Mutating a minibinder against a DUF5666 domain-containing protein

The surface this binder covers on its target, a DUF5666 domain-containing protein, is made of strands and adjoining loops, with aspartates set among valines and other nonpolar side chains. The binder is a helical protein of 86 residues that lays its first two helices across this patch. All structures and binding effects here are predicted by computation, and none is measured at the bench.

Target sequence: MPVIQKEISVAANSVNDNILSGSSFEFLRSNSVVSIGLTGSATGLVANIQSGADIVLEESPLIVKTTMPVIPDDFAYNDVGVAGDRLVLRVRNTTAGALTVRAIVQVTSL

Starting binder: SNPMEDELREEQRKILIPDTMVAFRIIAANLMRLLKKGKMSKEEVLAEIDRKYARTVRVFRRRSKVDVEEHLREAYLRFREAVKNQ

Mutations are always in the binder, and target residues are labelled as such. Each variant is made from, and compared with, the baseline, meaning the best design up to that point.

1. Once K52L/R55H is introduced, the predicted interaction weakens sharply. In helix 2, K52 forms a salt bridge with target D79, while R55 bridges target D54 and D79, leans on target V56 and hydrogen-bonds to the backbone of target V80. Leucine merely touches target D79, and histidine keeps only hydrogen bonds to the aspartates. Losing positive charge beside these acids probably explains the drop, even though binder R51 now pairs with target D79.

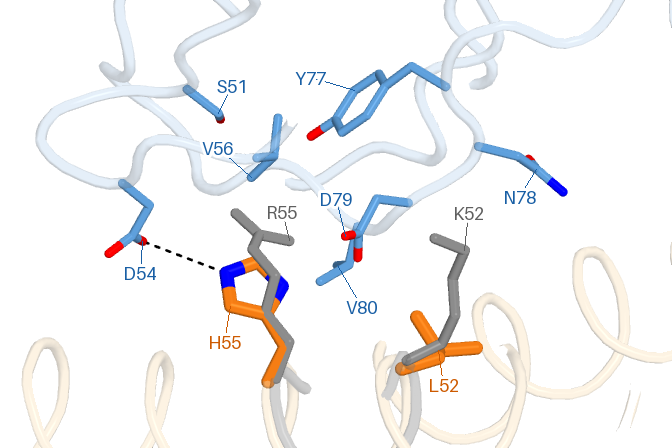
R55H and K52L near target D54, V56, D79 and V80, with old side chains in gray, new ones in orange and target residues in blue. Each close-up shows one of several predicted models, with close polar atoms joined by dashes; the text goes by what most predictions agree on, which may be fewer bonds.

2. With I26V/K52E, the binder may well bind far less avidly, according to the prediction. No reliable bound arrangement emerges, so only the old contacts offer clues. Valine shortens the helix 1 side chain resting on target V33, and glutamate puts a negative charge where lysine pairs with target D79. Either could hurt.

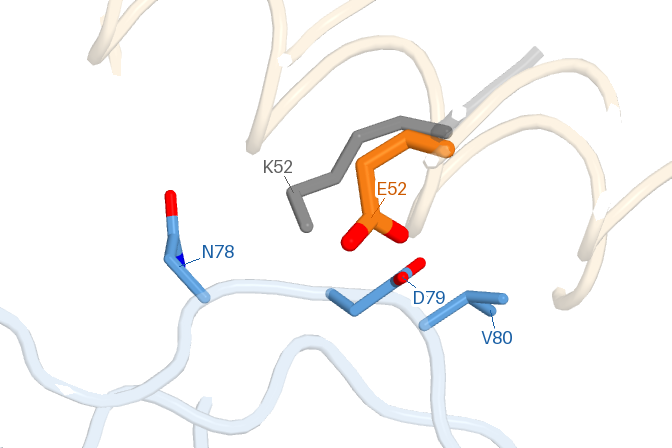
K52E laid onto the earlier design's pose, beside target N78, D79 and V80.

3. The F60L mutant is predicted to bind much less avidly than the baseline. F60, in helix 2, sits against target N31, V80 and V82, and the leucine version cannot be placed on the target with confidence. Since leucine is also hydrophobic, this lone mutation suggests that the ring's size or flat shape matters.

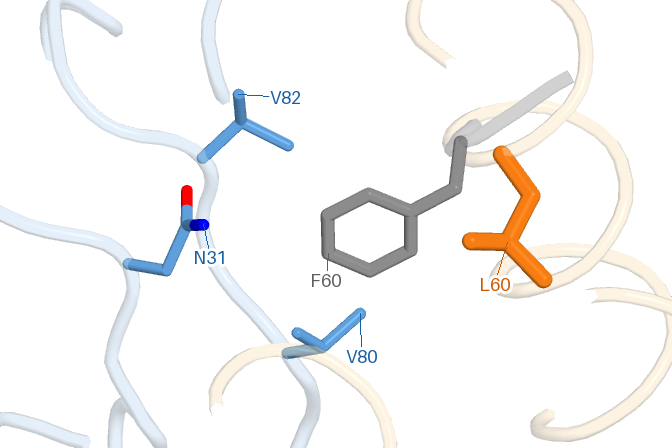
F60L laid onto the earlier design's pose, beside target N31, V80 and V82.

4. Once L8E/R63H is introduced, the modelled interaction strengthens, and this variant becomes the baseline. Position 8 in helix 1 has no steady target contact in either form. In helix 2, H63 stays against target V82 but gives up arginine's salt bridge to target D85. These contacts do not explain the gain.

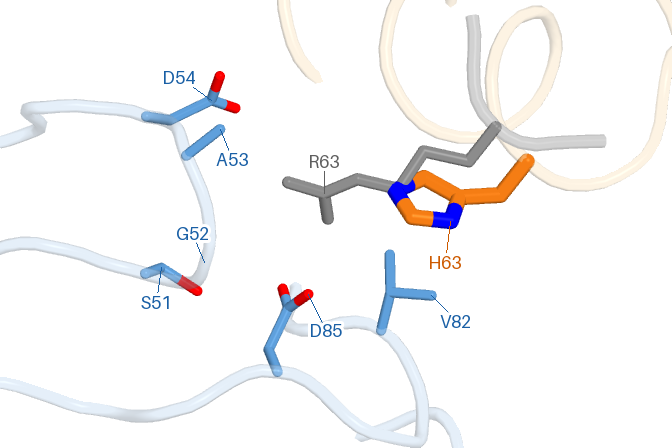
R63H with target D54, V82 and D85.

5. With K37E/R55N, binding is expected to be far weaker. In helix 1, the salt bridge from K37 to target D73 becomes a close approach of like charges, although binder K39 picks up the pairing. N55 reaches only target D79, with a hydrogen bond and packing but no salt bridge. Both mutations plausibly suit this acidic surface poorly.

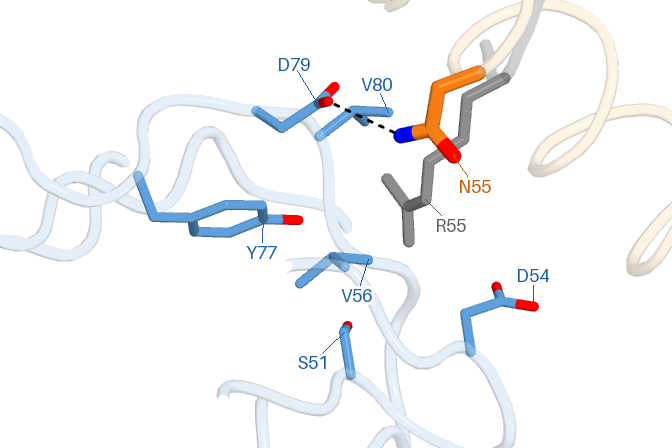
R55N with target D54, V56, D79 and V80.

6. The D19A/R58H mutant is predicted to bind much less avidly than the baseline. In helix 1, A19 touches target L110 just as the aspartate does. In helix 2, H58 loses arginine's salt bridge to target D54 and finds no steady partner. That bridge is the more visible loss, but the alanine cannot be cleared of blame.

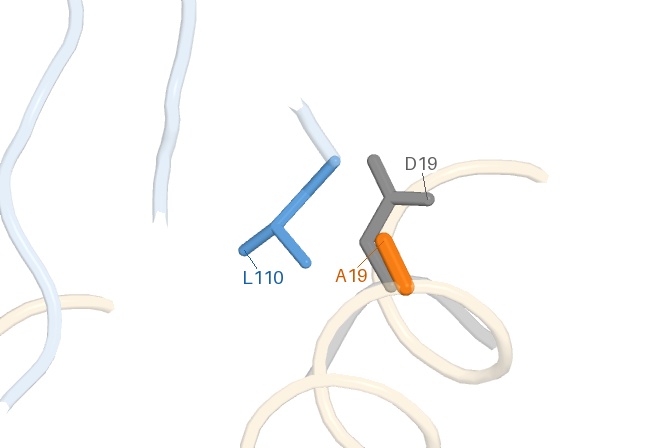
D19A beside target L110.

7. Once E69K/Y76S is introduced, the computed interaction persists about unaltered, and the baseline stays. Both positions lie in helix 3 and make no steady target contact before or after, which probably explains why a charge reversal and the loss of a ring are tolerated.

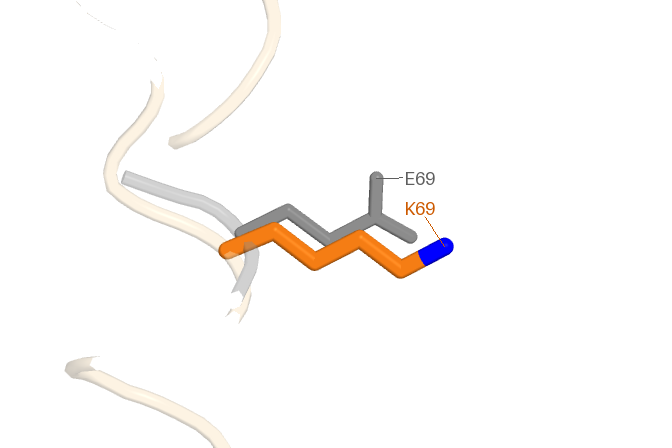
E69K, with no target residue close enough to be drawn.

8. With K52R, the binder is expected to bind much as before, and the mutation is not kept. Arginine retains the packing and salt bridge with target D79 but lacks the hydrogen bond that lysine makes to the backbone of target N78 in this baseline. Either long, positive side chain seems to serve.

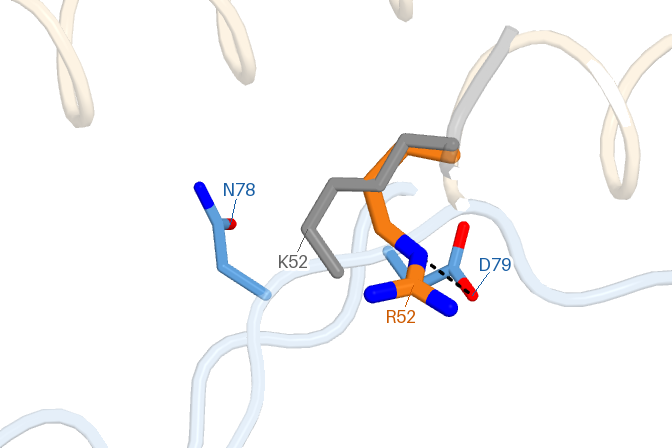
K52R beside target N78 and D79.

9. The R33K/R62Y mutant is predicted to bind about as well as the baseline, which is retained. K33 in helix 1 loses arginine's contact with target P72, and Y62 in helix 2 loses the salt bridge to target D54. That bridge looks dispensable, perhaps because binder R55 and R58 already engage the same aspartate.

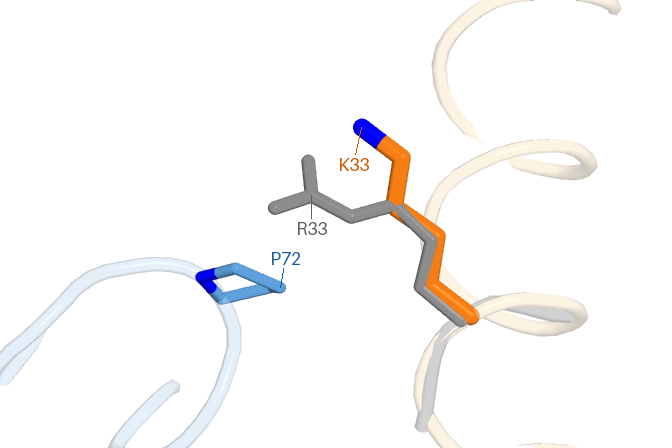
R33K beside target P72.

10. Once R33H/R55I is introduced, the modelled interaction weakens greatly. H33 stays against target P72 and adds a hydrogen bond to target D73. I55 only rests on target D79, without the salt bridges, the contact with target V56 or the backbone bond to target V80. Position 55 is the likelier cause, since isoleucine offers the aspartates no polar partner.

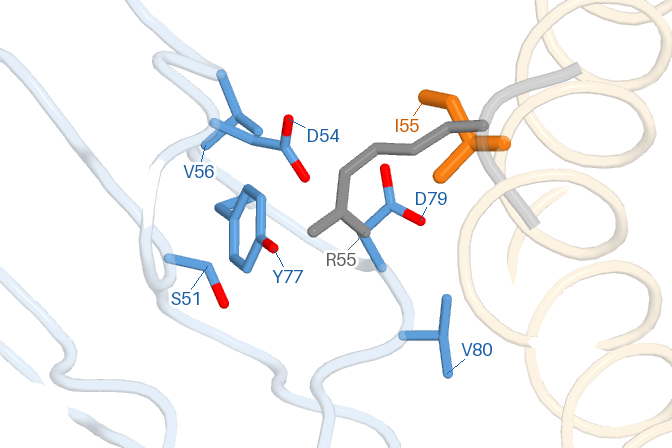
R55I with target D54, V56, D79 and V80.

11. With A23V/K52P, predicted binding falls steeply, and no dependable complex is obtained. In the baseline, A23 of helix 1 touches target L110, and K52 engages target N78 and D79. Proline removes the charge and probably distorts helix 2, while the branched valine may crowd the interface.

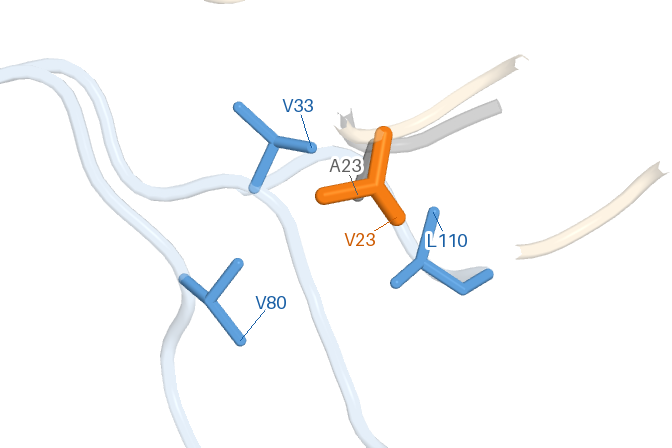
A23V with target V33, V80 and L110.

12. The L34R/K37H mutant is predicted to bind more avidly than the baseline, and both helix 1 mutations are carried forward. L34 simply lies against target P72 and D73, whereas R34 both touches target P72 and F75 and hydrogen-bonds to their backbone. H37 trades the salt bridge with target D73 for a hydrogen bond and packing. Arginine's ability to donate hydrogen bonds to a loop backbone is a plausible source of the gain, though the two effects are not separated.

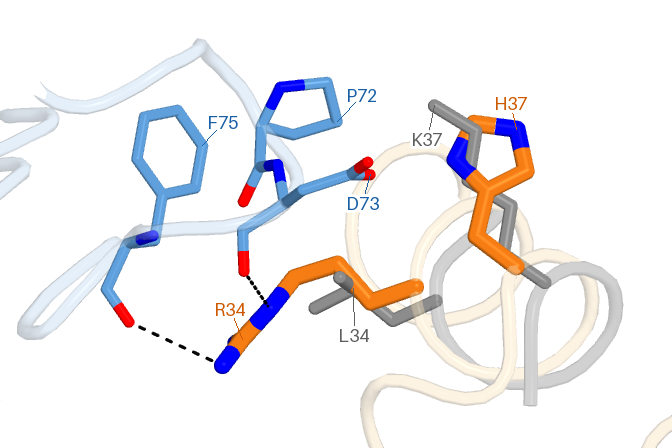
L34R and K37H with target P72, D73 and F75.

13. Once D19F is introduced, the computed interaction strengthens, and the mutation joins the baseline. The aspartate touches only target L110, but the ring spreads across target N31, S32, V80 and L110. Binder V22 and I26 also gain contact with target L110 as A23 eases away. The likely benefit is burial of a partly nonpolar patch next to the one binder F60 covers.

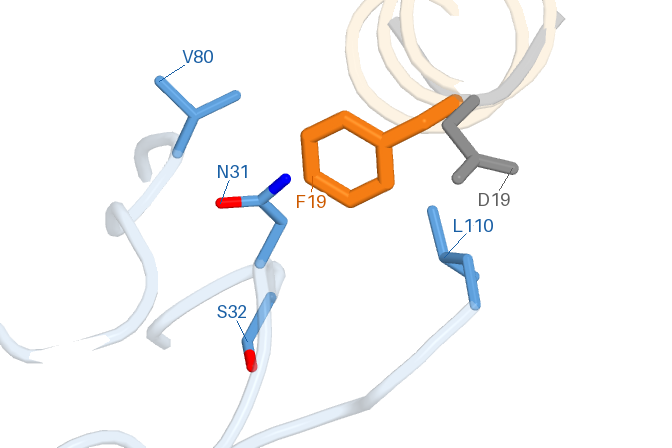
D19F with target N31, S32, V80 and L110.

14. With F19R/R34L, the binder is expected to bind far less avidly. R19 reaches only target L110, and L34 still touches target P72 and D73 but has no side-chain donor for the loop backbone. Aromatic packing and hydrogen bonding disappear together, so their shares of the loss are unknown.

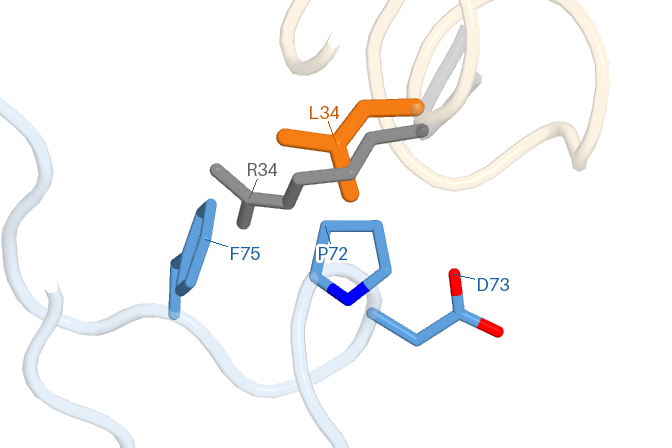
R34L with target P72, D73 and F75.

15. The I27A/K52F mutant is predicted to bind less avidly than the baseline. I27 in helix 1 lies against target N78 and D79, while alanine only grazes target N78. F52 loses lysine's salt bridge and backbone hydrogen bond but covers target D79 and V80. That packing, plus a new bridge from binder R51 to target D79, may cushion the loss.

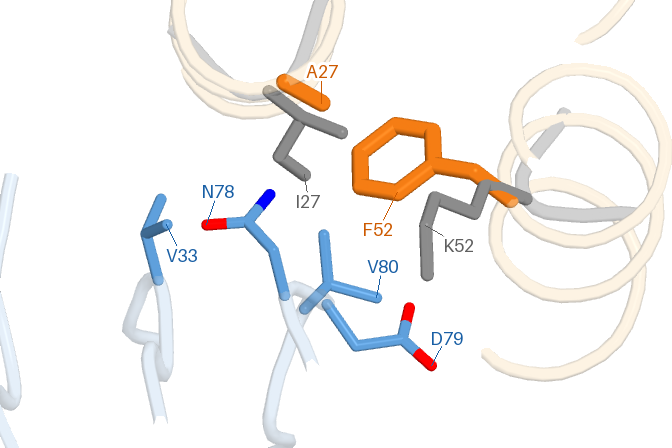
K52F and I27A with target V33, N78, D79 and V80.

16. Once A23L/K52R is introduced, the predicted interaction weakens drastically, leaving no trustworthy docked structure. K52R alone is about neutral on an earlier baseline (variant 8), so suspicion falls on A23L. The alanine lightly brushes target V33, V80 and L110, and the space there may be too tight for leucine.

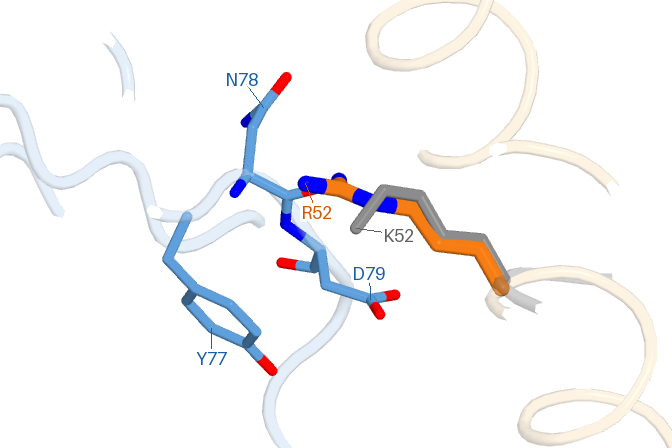
K52R laid onto the earlier design's pose, beside target Y77, N78 and D79.

17. With F19N/R34A, the modelled binder holds the target much less avidly. N19 keeps only target L110, and A34 keeps only target P72, with no hydrogen bonds to the loop. New bonds from binder I27 and N30 to target N78 and S35, respectively, apparently cannot make up for these smaller side chains.

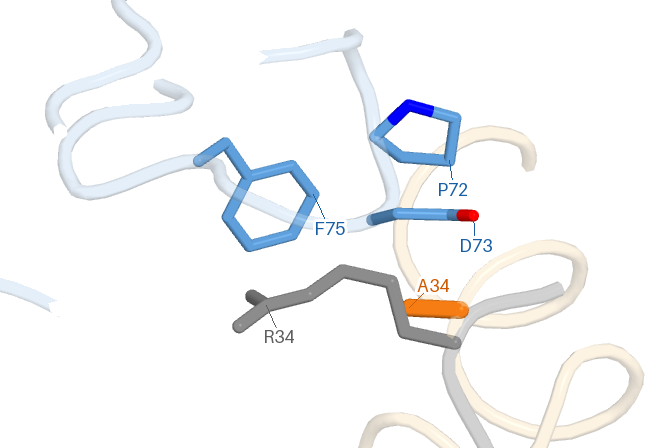
R34A with target P72, D73 and F75.

18. The R34N/T56V mutant is expected to bind far less avidly than the baseline. N34 has no steady target contact, and binder H37 loses its hydrogen bond to target D73, although binder R33 and K39 now pair with that acid. In helix 2, V56 settles against target V80, which threonine only skims. Asparagine is probably too short to replace arginine, but a cost from valine is not excluded.

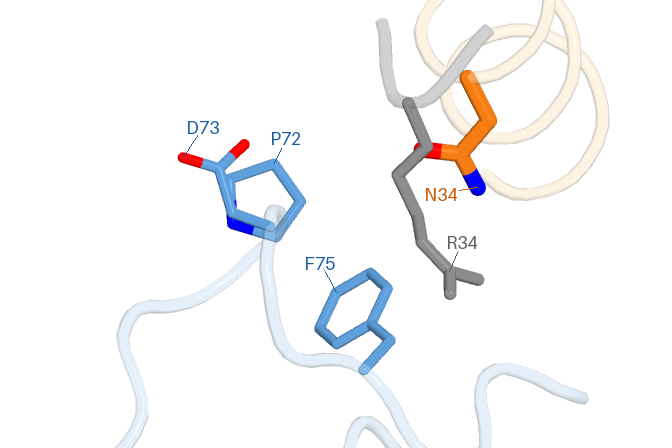
R34N with target P72, D73 and F75.

19. Once R33H/R55K is introduced, the computed interaction weakens sharply. K55 keeps the salt bridge to target D79 and the backbone bond to target V80, and adds a hydrogen bond to target Y77, but loses target D54 and V56. H33 bonds to target D73, while binder R34 lets go of target D73 and F75. Charge alone may be insufficient at 55, where arginine's forked end spans both aspartates, though H33 may also disturb its neighbour.

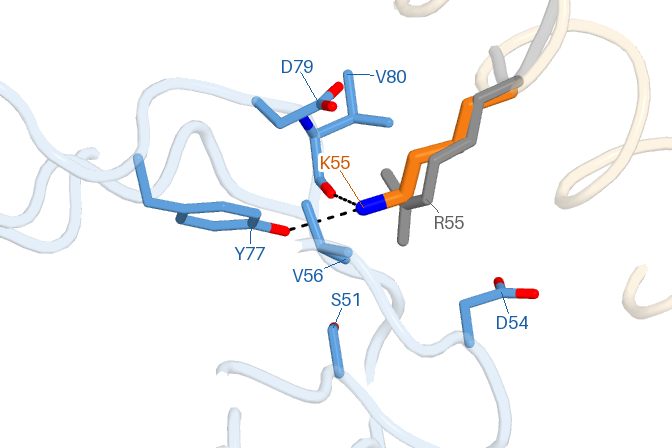
R55K with target D54, V56, Y77, D79 and V80.

The best design overall is variant 13, which carries L8E/D19F/L34R/K37H/R63H. It is predicted to bind far better than the starting binder, and its interface is modelled with confidence.

Final sequence: SNPMEDEEREEQRKILIPFTMVAFRIIAANLMRRLKHGKMSKEEVLAEIDRKYARTVRVFRRHSKVDVEEHLREAYLRFREAVKNQ

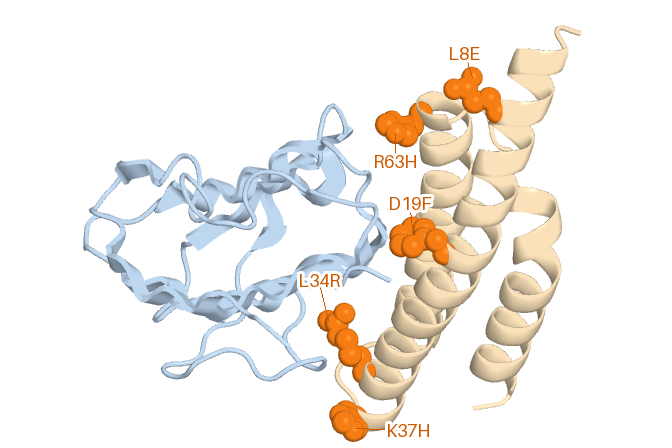
The whole final complex, with the target in pale blue, the binder in pale orange and side chains that differ from the start as orange spheres.

For this target, the predictions favor phenylalanine at binder positions 19 and 60, covering the patch around target N31, V80, V82 and L110, and single mutations support both choices. They also favor positive side chains facing target D54 and D79: arginine at 55, lysine or arginine at 52, and probably arginine at 58. At the target loop from P72 to F75, they favor R34 for backbone hydrogen bonds, together with H37. Apart from the lysine-to-arginine swap at 52, these polar preferences are inferred from paired mutations.

The predictions also suggest keeping binder position 23 small and retaining the isoleucines at 26 and 27. The changes to avoid appear to be acids facing target D73 or D79, proline within helix 2, shorter side chains at 34 or 55, and loss of either phenylalanine ring. Binder position 62 and the helix 3 positions 69 and 76 look freer to vary.